The target is an XRE family transcriptional regulator, or possibly one domain of it, with this sequence: MNSKKLTAEELTEKQEKVKAWLHILDKIYGVKMNVFSKAIGIHNQNLHNFRKGKRGLTEEKTILLEKVIVLKYGRLLMLEDREYESISK

Its site is a mostly helical surface with an adjoining loop. The binder is a nanobody (VHH) that starts as: QVQLQESGGGLVQAGGSLRLSCAASAAIFRNYIMGWYRQAPGKERAAAAAATNEGFTVAADSVKGRFTISRDNAKNTVYLQMNSLKPEDTAVYYCAAKDPRSVGYQYWGQGTQVTVSS

Backbone model:
């Protein structure tokens, strides 16, 4: 249950993690981003702009996005045994 | 530099339980994903379970319902509770850590042997 309010620093850290996960899913695994915008109820362009750093998401939408990513792709992101690779934008 | 040290391995009868621990030597990796992998003789290393800093967990289908990962962030320690053990679970178990913004695990422990006898 993620009803606790996050500090601004905690929210920023979570958003950077989520952006990195979306980047990995998009560029490494070919997952379409509209899966996520549909799941959290935002327009595709808003998710695109979030990924590009042009807009934020609310804390509520950020937490929901994290949960959706883990539910659908948590095994891929956390259990796949690939060679280490640091991903930067 | 992160150092990972596993403990808790040993010999156990089929149907039994063990709890593995993994202590991390540095507190600076507070956002790392922690995972448990295992390698049986003659087989490729395989994932067992992983947990985020926030407590989201995932497990491989082969151990789902039997193995539970947990973590104590205050102690920089991750645990693997292994129940209903089978001879097929015999392996060296490795603790591993990764920055969630990367692909693959960068840091690995030296392993602890788990042997499950009939």
């Amino acid at each position: 249950m993620n009803s606790k309010k996050l500090t601004a620093e905690e929210l920023t850290e979570k958003q950077e993690k989520v952006k990195a996960w979306l980047h990995i899913l998009d560029k490494i695994y070919g997952v379409k981003m509209n899966v996520f915008s549909k799941a959290i109820g935002i327009h595709n362009q808003n998710l695109h702009n979030f990924r590009k750093g042009k807009r934020g998401l609310t804390e509520e939408k950020t937490i929901l996005l994290e949960k959706v990513i883990v539910l659908k792709y948590g095994r891929l992101l956390m259990l796949e045994d690939r060679e280490y690779e640091s991903i930067s934008k | 530099q992160v150092q990972l040290q596993e403990s808790g391995g040993g010999l156990v009868q089929a149907g039994g339980s063990l709890r593995l621990s993994c202590a991390a030597s540095a507190a600076i990796f507070r956002n790392y994903i922690m995972g448990w992998y295992r390698q049986a003789p003659g087989k490729e290393r395989a994932a067992a379970a992983a947990a985020t800093n926030e407590g989201f967990t995932v497990a491989a289908d082969s151990v789902k319902g039997r193995f539970t990962i947990s973590r104590d962030n205050a102690k920089n320690t991750v645990y693997l509770q292994m129940n209903s053990l089978k001879p097929e679970d015999t392996a060296v178990y490795y603790c591993a850590a990764k920055d969630p913004r990367s692909v693959g695990y960068q840091y690995w422990g030296q392993g602890t042997q788990v042997t499950v006898s009939s």

Numbering runs sequentially along each chain and follows no antibody scheme. All structures and outcomes are computed, with each effect read from the score of a predicted interface and none confirmed by experiment.

At the start, the nanobody's Ile33, Ala47, Ala50, Thr52 and Val58 cover the target's hydrophobic Met78 and Leu79. Glu54 in CDR2 pairs with target Lys14 and Lys17, while CDR3 lies along target Ala20, Trp21, Ile24 and Tyr84. Each variant of the nanobody is compared with the reference, the best design up to that point.

Thr52Lys/Ser102Phe/Val103Asn is predicted to weaken binding greatly. In the reference, Thr52 rests on target Met78, Ser102 on Tyr84, and Val103 on Ile24 and Arg82. The variant cannot be placed reliably, so its contacts are unknown. A long cation at 52 or a polar amide at 103 may disrupt nonpolar packing.

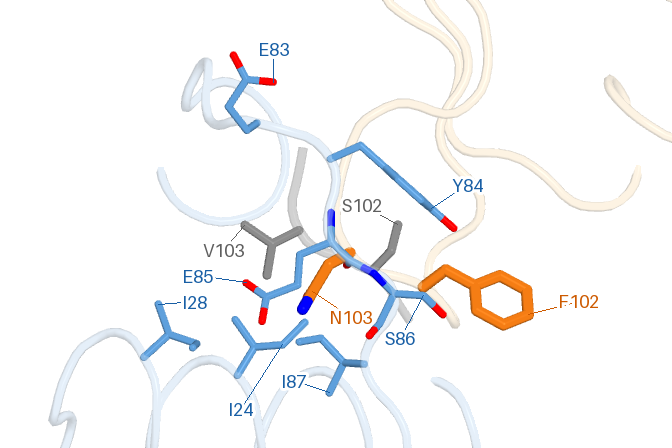
Val103Asn and Ser102Phe overlaid on the reference pose near target Ile24, Ile28 and Tyr84, with old side chains gray, new ones orange and target residues blue. Only one of the repeated predictions is pictured each time, with dashes for its possible hydrogen bonds; the text counts only contacts that most of the models share.

Val58Gly/Arg101Lys/Ser102Lys comes out far behind in the prediction and has no dependable pose. Val58 normally fits against target Gly74, Arg75, Met78 and Leu79. Glycine has no side chain to fill that space, which makes it a plausible cause, although the lysines also replace residues that touch target Ala20 and Tyr84.

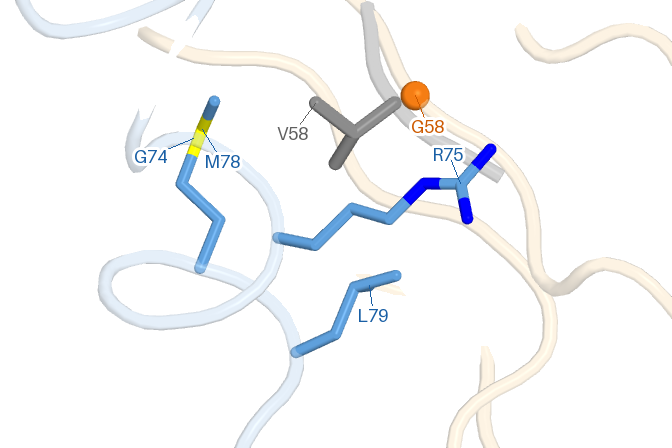
Val58Gly on the reference pose, with target Gly74, Arg75, Met78 and Leu79.

With Asn31Gln/Arg101Ile/Gly104Val, the modelled interaction gets weaker. Gln31 gives up a marginal contact with target Glu13, Ile101 sits on Ala20 as the arginine does, and Val104 presses against target Arg82 and Glu83, which the glycine only grazes. These contacts do not explain the decline.

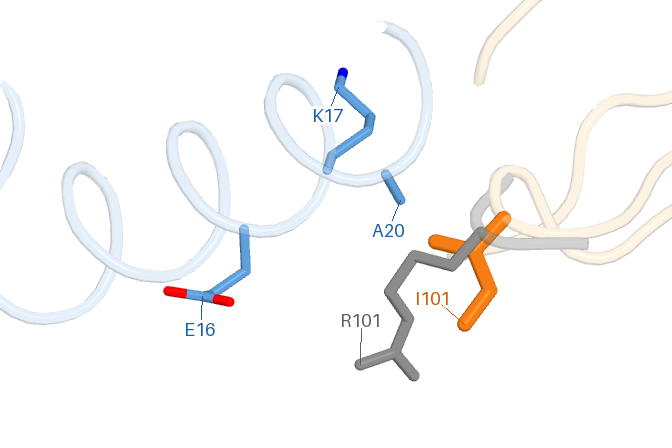
Arg101Ile beside target Glu16, Lys17 and Ala20.

Arg101His/Val103Ile/Gly104Lys is about level by the score, so the starting design remains the reference. His101 keeps the contact with target Ala20, and Lys104 leans on Glu83. Ile103 holds target Ile24 and reaches Ile28 and Tyr84, in place of Arg82 and a backbone hydrogen bond with Glu85. Target Trp21 gains packing from nanobody Thr52 but loses its hydrogen bond to the Pro100 backbone. The gains and losses may cancel.

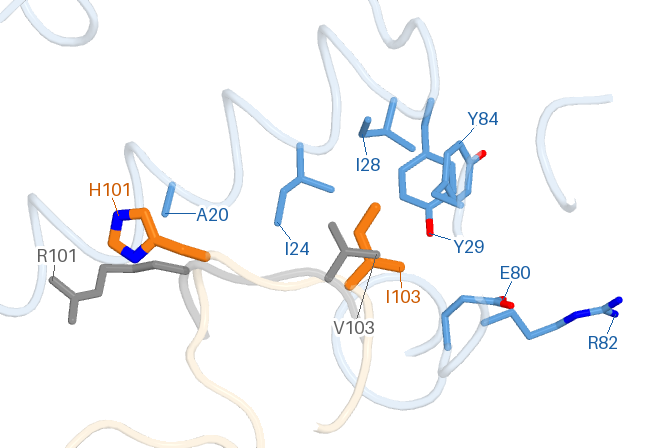
Val103Ile and Arg101His with target Ala20, Ile24, Ile28 and Tyr84.

Asn53Asp/Phe56Tyr/Gly104Ala is predicted to strengthen binding, and all three substitutions are carried forward. Tyr56 preserves the ring's packing on target Glu66, Lys67 and Val70, and its hydroxyl allows a hydrogen bond to Glu66. Position 53 has no stable contact before or after, and Ala104 only skims the target loop. Elsewhere, nanobody Arg30 gains a salt bridge to target Glu13. The new polar contacts may account for the gain, but no single substitution can be credited.

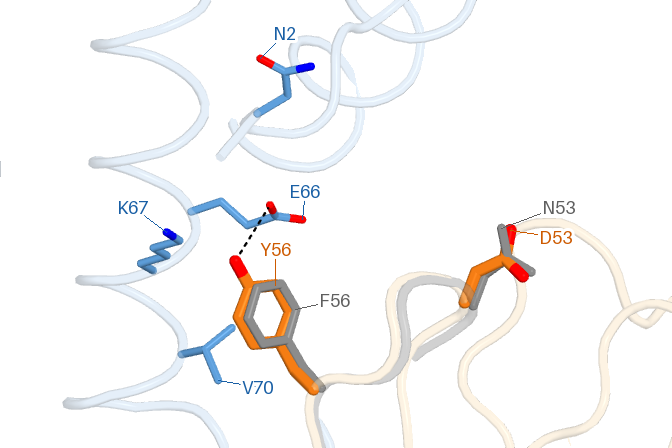
Phe56Tyr and Asn53Asp with target Glu66, Lys67 and Val70.

Asn31Arg/Ile33Tyr/Ala104His is far inferior by the score. Tyr33 keeps target Met78 and adds packing and a hydrogen bond to Trp21, His104 bonds to target Asp81 and the Arg82 backbone, and Arg31 finds no lasting partner. However, nanobody Pro100 loses its hold on Trp21, and the salt bridge from Arg30 to target Glu13 disappears. The bulky tyrosine may displace CDR3 from Trp21, so that new hydrogen bonds come at the expense of a better existing fit.

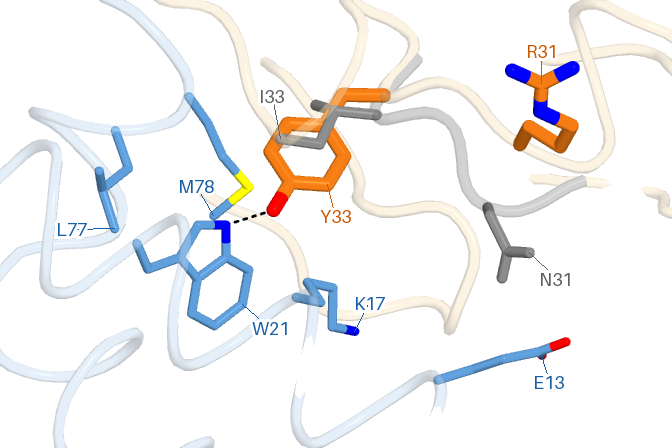
Ile33Tyr and Asn31Arg with target Glu13, Trp21 and Met78.

Arg30Lys/Thr52Asp/Glu54Ser comes out ahead in the prediction and becomes the reference. Lys30 maintains the salt bridge to target Glu13. Asp52 retains packing on target Met78, adds Trp21 and pairs with Lys17, which nanobody Asp53 now engages too. Ser54 exchanges the glutamate's salt bridges for hydrogen bonds to target Lys14, Lys17 and Glu66.

A neutral hydroxyl plausibly suits this spot of mixed charge, where the glutamate lies close to the acidic Glu66. The set wins even though both aspartates are near Glu66 as well, and despite the loss of nanobody Arg45's salt bridge to target Asp81 and Pro100's hydrogen bond to Trp21.

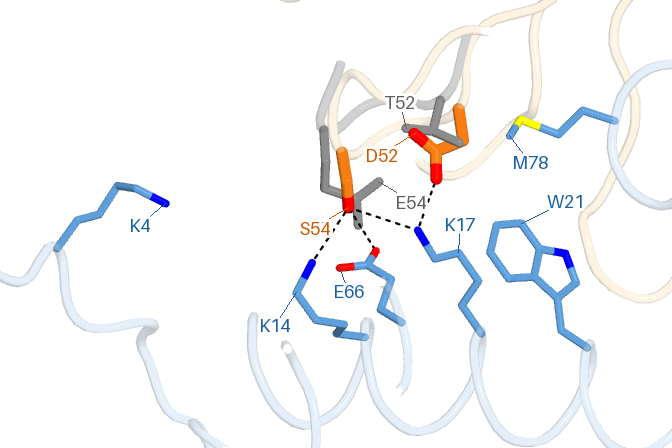
Glu54Ser and Thr52Asp among target Lys14, Lys17, Trp21, Glu66 and Met78.

The substitutions Asn31Asp/Asp53Ser/Tyr105Thr make the modelled interaction much weaker. None of the new residues holds a contact with the target. Asp53's salt bridge to target Lys17 is gone, as are Tyr105's hydrogen bonds to the target's Met78 backbone and Asp81. Threonine is probably too short to span the tyrosine's space, though the lost charge pair may matter as well.

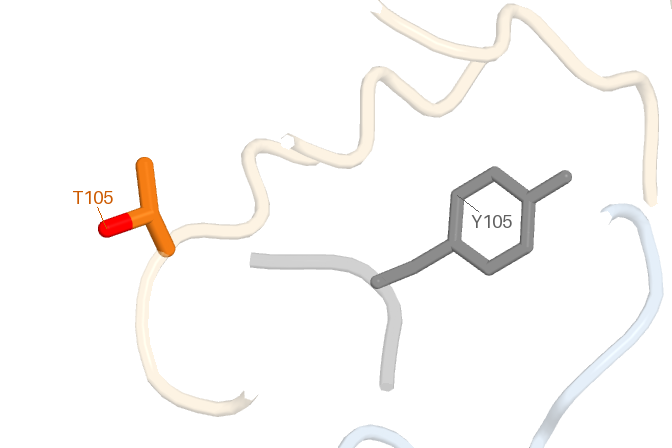
Tyr105Thr with the earlier binder laid onto the new pose and no target residue near enough to draw.

Ile33Pro alone falls far behind in the prediction, leaving no trustworthy pose. Ile33 lies against target Trp21 and Met78. Proline lacks both its reach and a backbone NH, so it may spoil that packing, distort the end of CDR1, or do both.

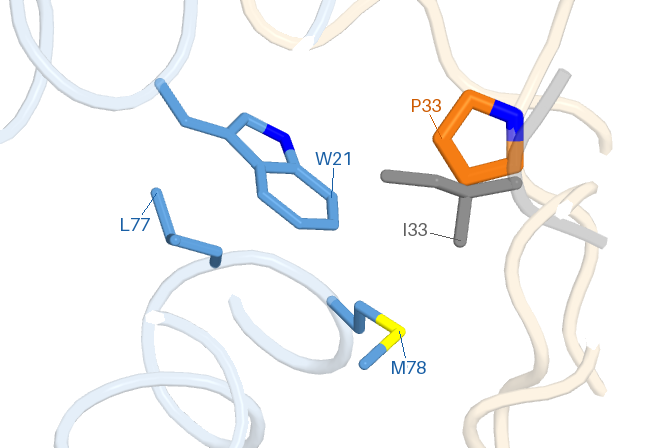
Ile33Pro superimposed on the reference pose by target Trp21, Leu77 and Met78.

For Ile33Asn/Asp53Gly/Ser54Gly, weaker binding is predicted. Polar Asn33 only brushes target Leu77 and Met78, and the glycines forfeit the salt bridge and hydrogen bonds that positions 53 and 54 make around target Lys17. Nanobody Pro100 also slips off Trp21. Arg45 regains its salt bridge to target Asp81, apparently too little to offset both hydrophobic and polar losses.

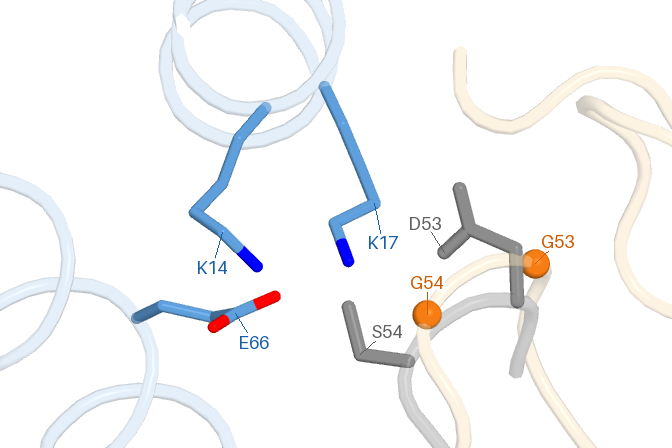
Ser54Gly and Asp53Gly facing target Lys14, Lys17 and Glu66.

By the score, Asp53Met/Pro100Arg/Val103Asp is greatly inferior. Its placement is uncertain, so any explanation rests on the old contacts. Met53 removes a negative partner of target Lys17, while Arg100 brings positive charge to where proline fits against Lys17 and Trp21. Asp103 puts a carboxylate where valine meets the target's nonpolar Ile24. Any of these could be costly.

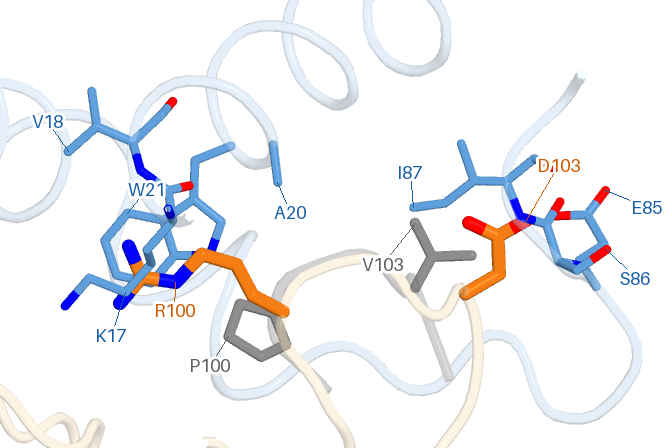
Val103Asp and Pro100Arg on the reference pose, with target Lys17, Trp21 and Glu85.

Ala59Pro leaves predicted binding essentially unchanged and is not kept. Both residues hydrogen-bond to target Arg75 through the backbone. Proline still offers a carbonyl, which probably explains why it is tolerated here.

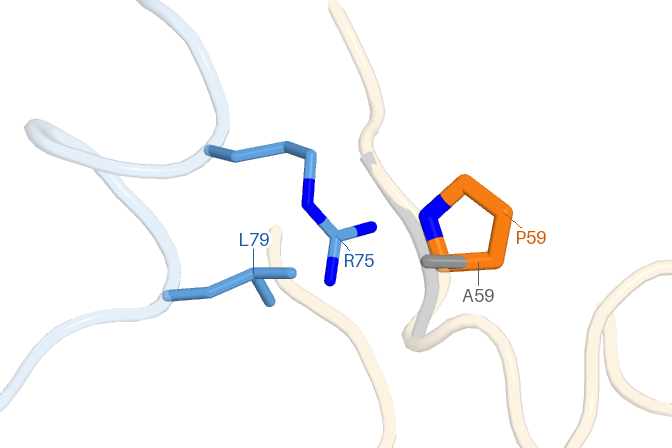
Ala59Pro next to target Arg75 and Leu79.

With Lys98Trp, the modelled interaction gets far weaker, and no reliable complex emerges. Lys98 donates hydrogen bonds to the backbone of target Leu77 and Glu80. A flexible chain ending in an ammonium group can serve several carbonyls at once, whereas a rigid indole with one donor probably cannot, and may not fit the space.

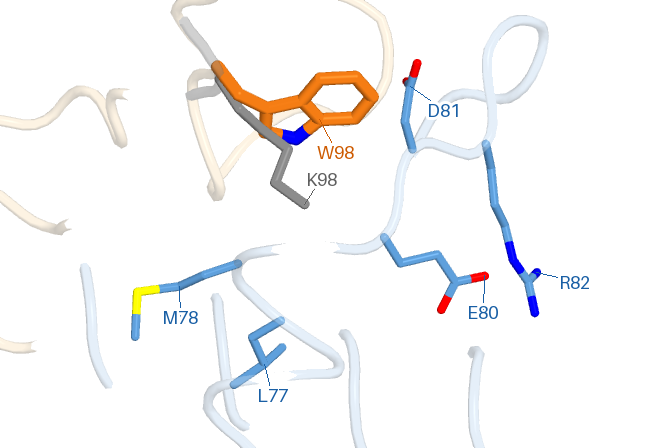
Lys98Trp overlaid on the reference pose near target Leu77, Met78 and Glu80.

Asp52Trp/Ser102Tyr/Val103Tyr is predicted to weaken binding sharply. The new contacts are uncertain, but tryptophan cannot replace Asp52's salt bridge to target Lys17 and may crowd Trp21 and Met78. Tyrosine may likewise be too large for Val103's place against target Ile24 and Arg82. Ser102 has little contact to lose.

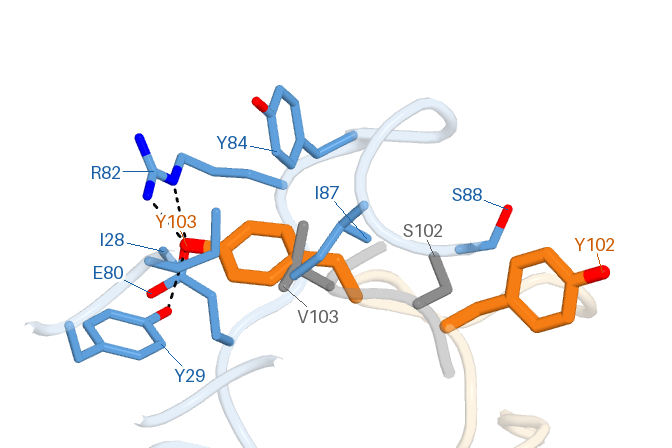
Val103Tyr and Ser102Tyr with target Ile28, Tyr29, Arg82 and Tyr84.

Ser54Gln/Val103Tyr/Ala104Gln ends up far behind in the prediction, without a settled pose. All three side chains grow, and glutamine may overshoot the hydrogen bonds that Ser54 makes to target Lys14, Lys17 and Glu66. A second large loss involving Tyr103 suggests a size limit beside target Ile24, though neither variant isolates it.

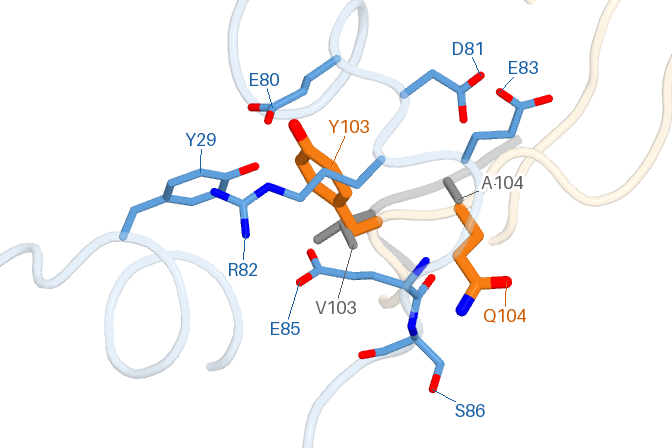
Val103Tyr and Ala104Gln on the reference pose, with target Tyr29, Glu80, Arg82 and Glu83.

Tyr56Ser scores about the same as the reference, and tyrosine stays. Serine keeps the contact with target Val70 while giving up Glu66 and Lys67. The ring therefore seems to add little in this background, where its earlier hydrogen bond to Glu66 is already absent.

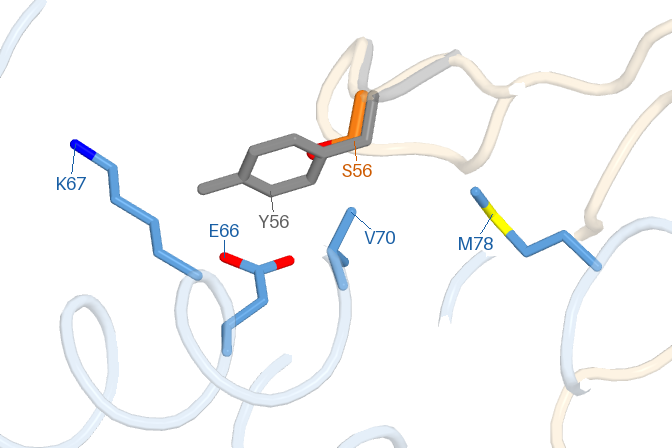
Tyr56Ser beside target Glu66, Lys67 and Val70.

Asp52Tyr/Asp53Asn/Val103Ile proves far inferior by the score and cannot be positioned with confidence. It removes both carboxylates that pair with target Lys17 and introduces a large ring near Trp21 and Met78. Because Ile103 appears in an earlier neutral variant, the CDR2 substitutions are the likelier cause.

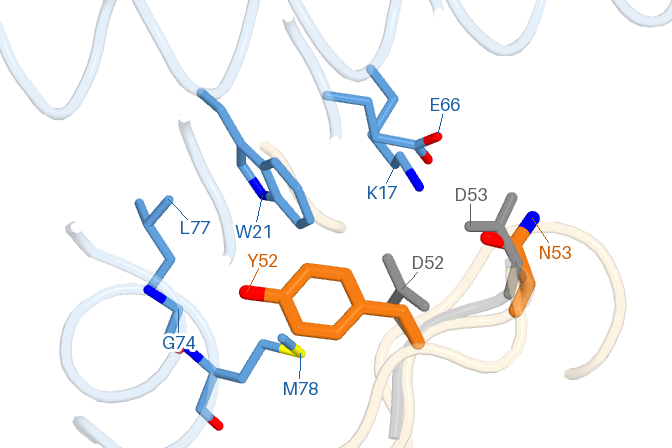
Asp52Tyr and Asp53Asn superimposed on the reference pose by target Lys17, Trp21, Glu66 and Met78.

With Ser102Phe alone, the modelled interaction gets stronger, and the substitution is kept. Like serine, the phenylalanine only grazes target Ile24, so its own contacts do not explain the gain. The effect may be indirect: nanobody Lys98 now lies against target Met78, and Val103 trades its contacts with target Arg82 for packing on Glu80 and Tyr84. This also suggests that the loss with Thr52Lys/Ser102Phe/Val103Asn comes from the other two substitutions, although the background differs.

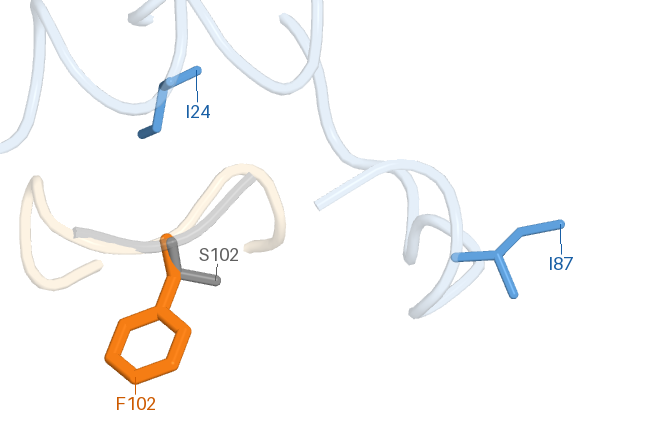
Ser102Phe with target Ile24 and Ile87.

The best design overall combines Arg30Lys/Thr52Asp/Asn53Asp/Glu54Ser/Phe56Tyr/Ser102Phe/Gly104Ala. It comes out far ahead of the start in the prediction, with a confidently modelled interface, and its sequence is: QVQLQESGGGLVQAGGSLRLSCAASAAIFKNYIMGWYRQAPGKERAAAAAADDSGYTVAADSVKGRFTISRDNAKNTVYLQMNSLKPEDTAVYYCAAKDPRFVAYQYWGQGTQVTVSS

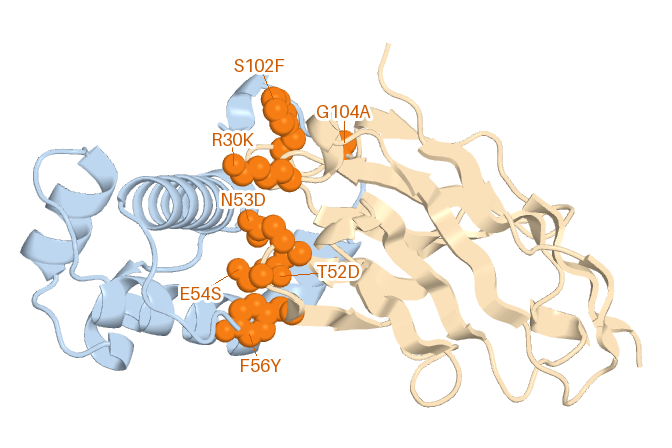
The whole final complex, with the target pale blue, the nanobody pale orange and side chains that differ from the start as orange spheres.

Against this target, the predictions favor compact side chains over the hydrophobic Trp21, Met78 and Leu79, supplied here chiefly by nanobody Ile33, Val58 and Pro100. They also favor long hydrogen-bond donors, Lys98 and Tyr105, that reach the target backbone between Leu77 and Glu80. The evidence is most direct for Ile33 and Lys98, each of which is tested alone.

Around target Lys17, the favored arrangement is a pair of short acids at nanobody positions 52 and 53, with a small hydroxyl at 54 between the target's lysines and Glu66. A basic residue at 30 pairs with target Glu13. In CDR3, the predictions favor phenylalanine at 102 and a branched aliphatic residue at 103 against target Ile24. Position 56 tolerates serine, and 59 tolerates proline.

The predictions argue against proline at 33 and tryptophan at 98. With less certainty, since the substitutions come in groups, they also disfavor tyrosine or asparagine at 33, bulky or positive residues at 52, loss of the acid at 53, glycine at 58, arginine at 100, polar or aromatic residues at 103, and a short side chain at 105.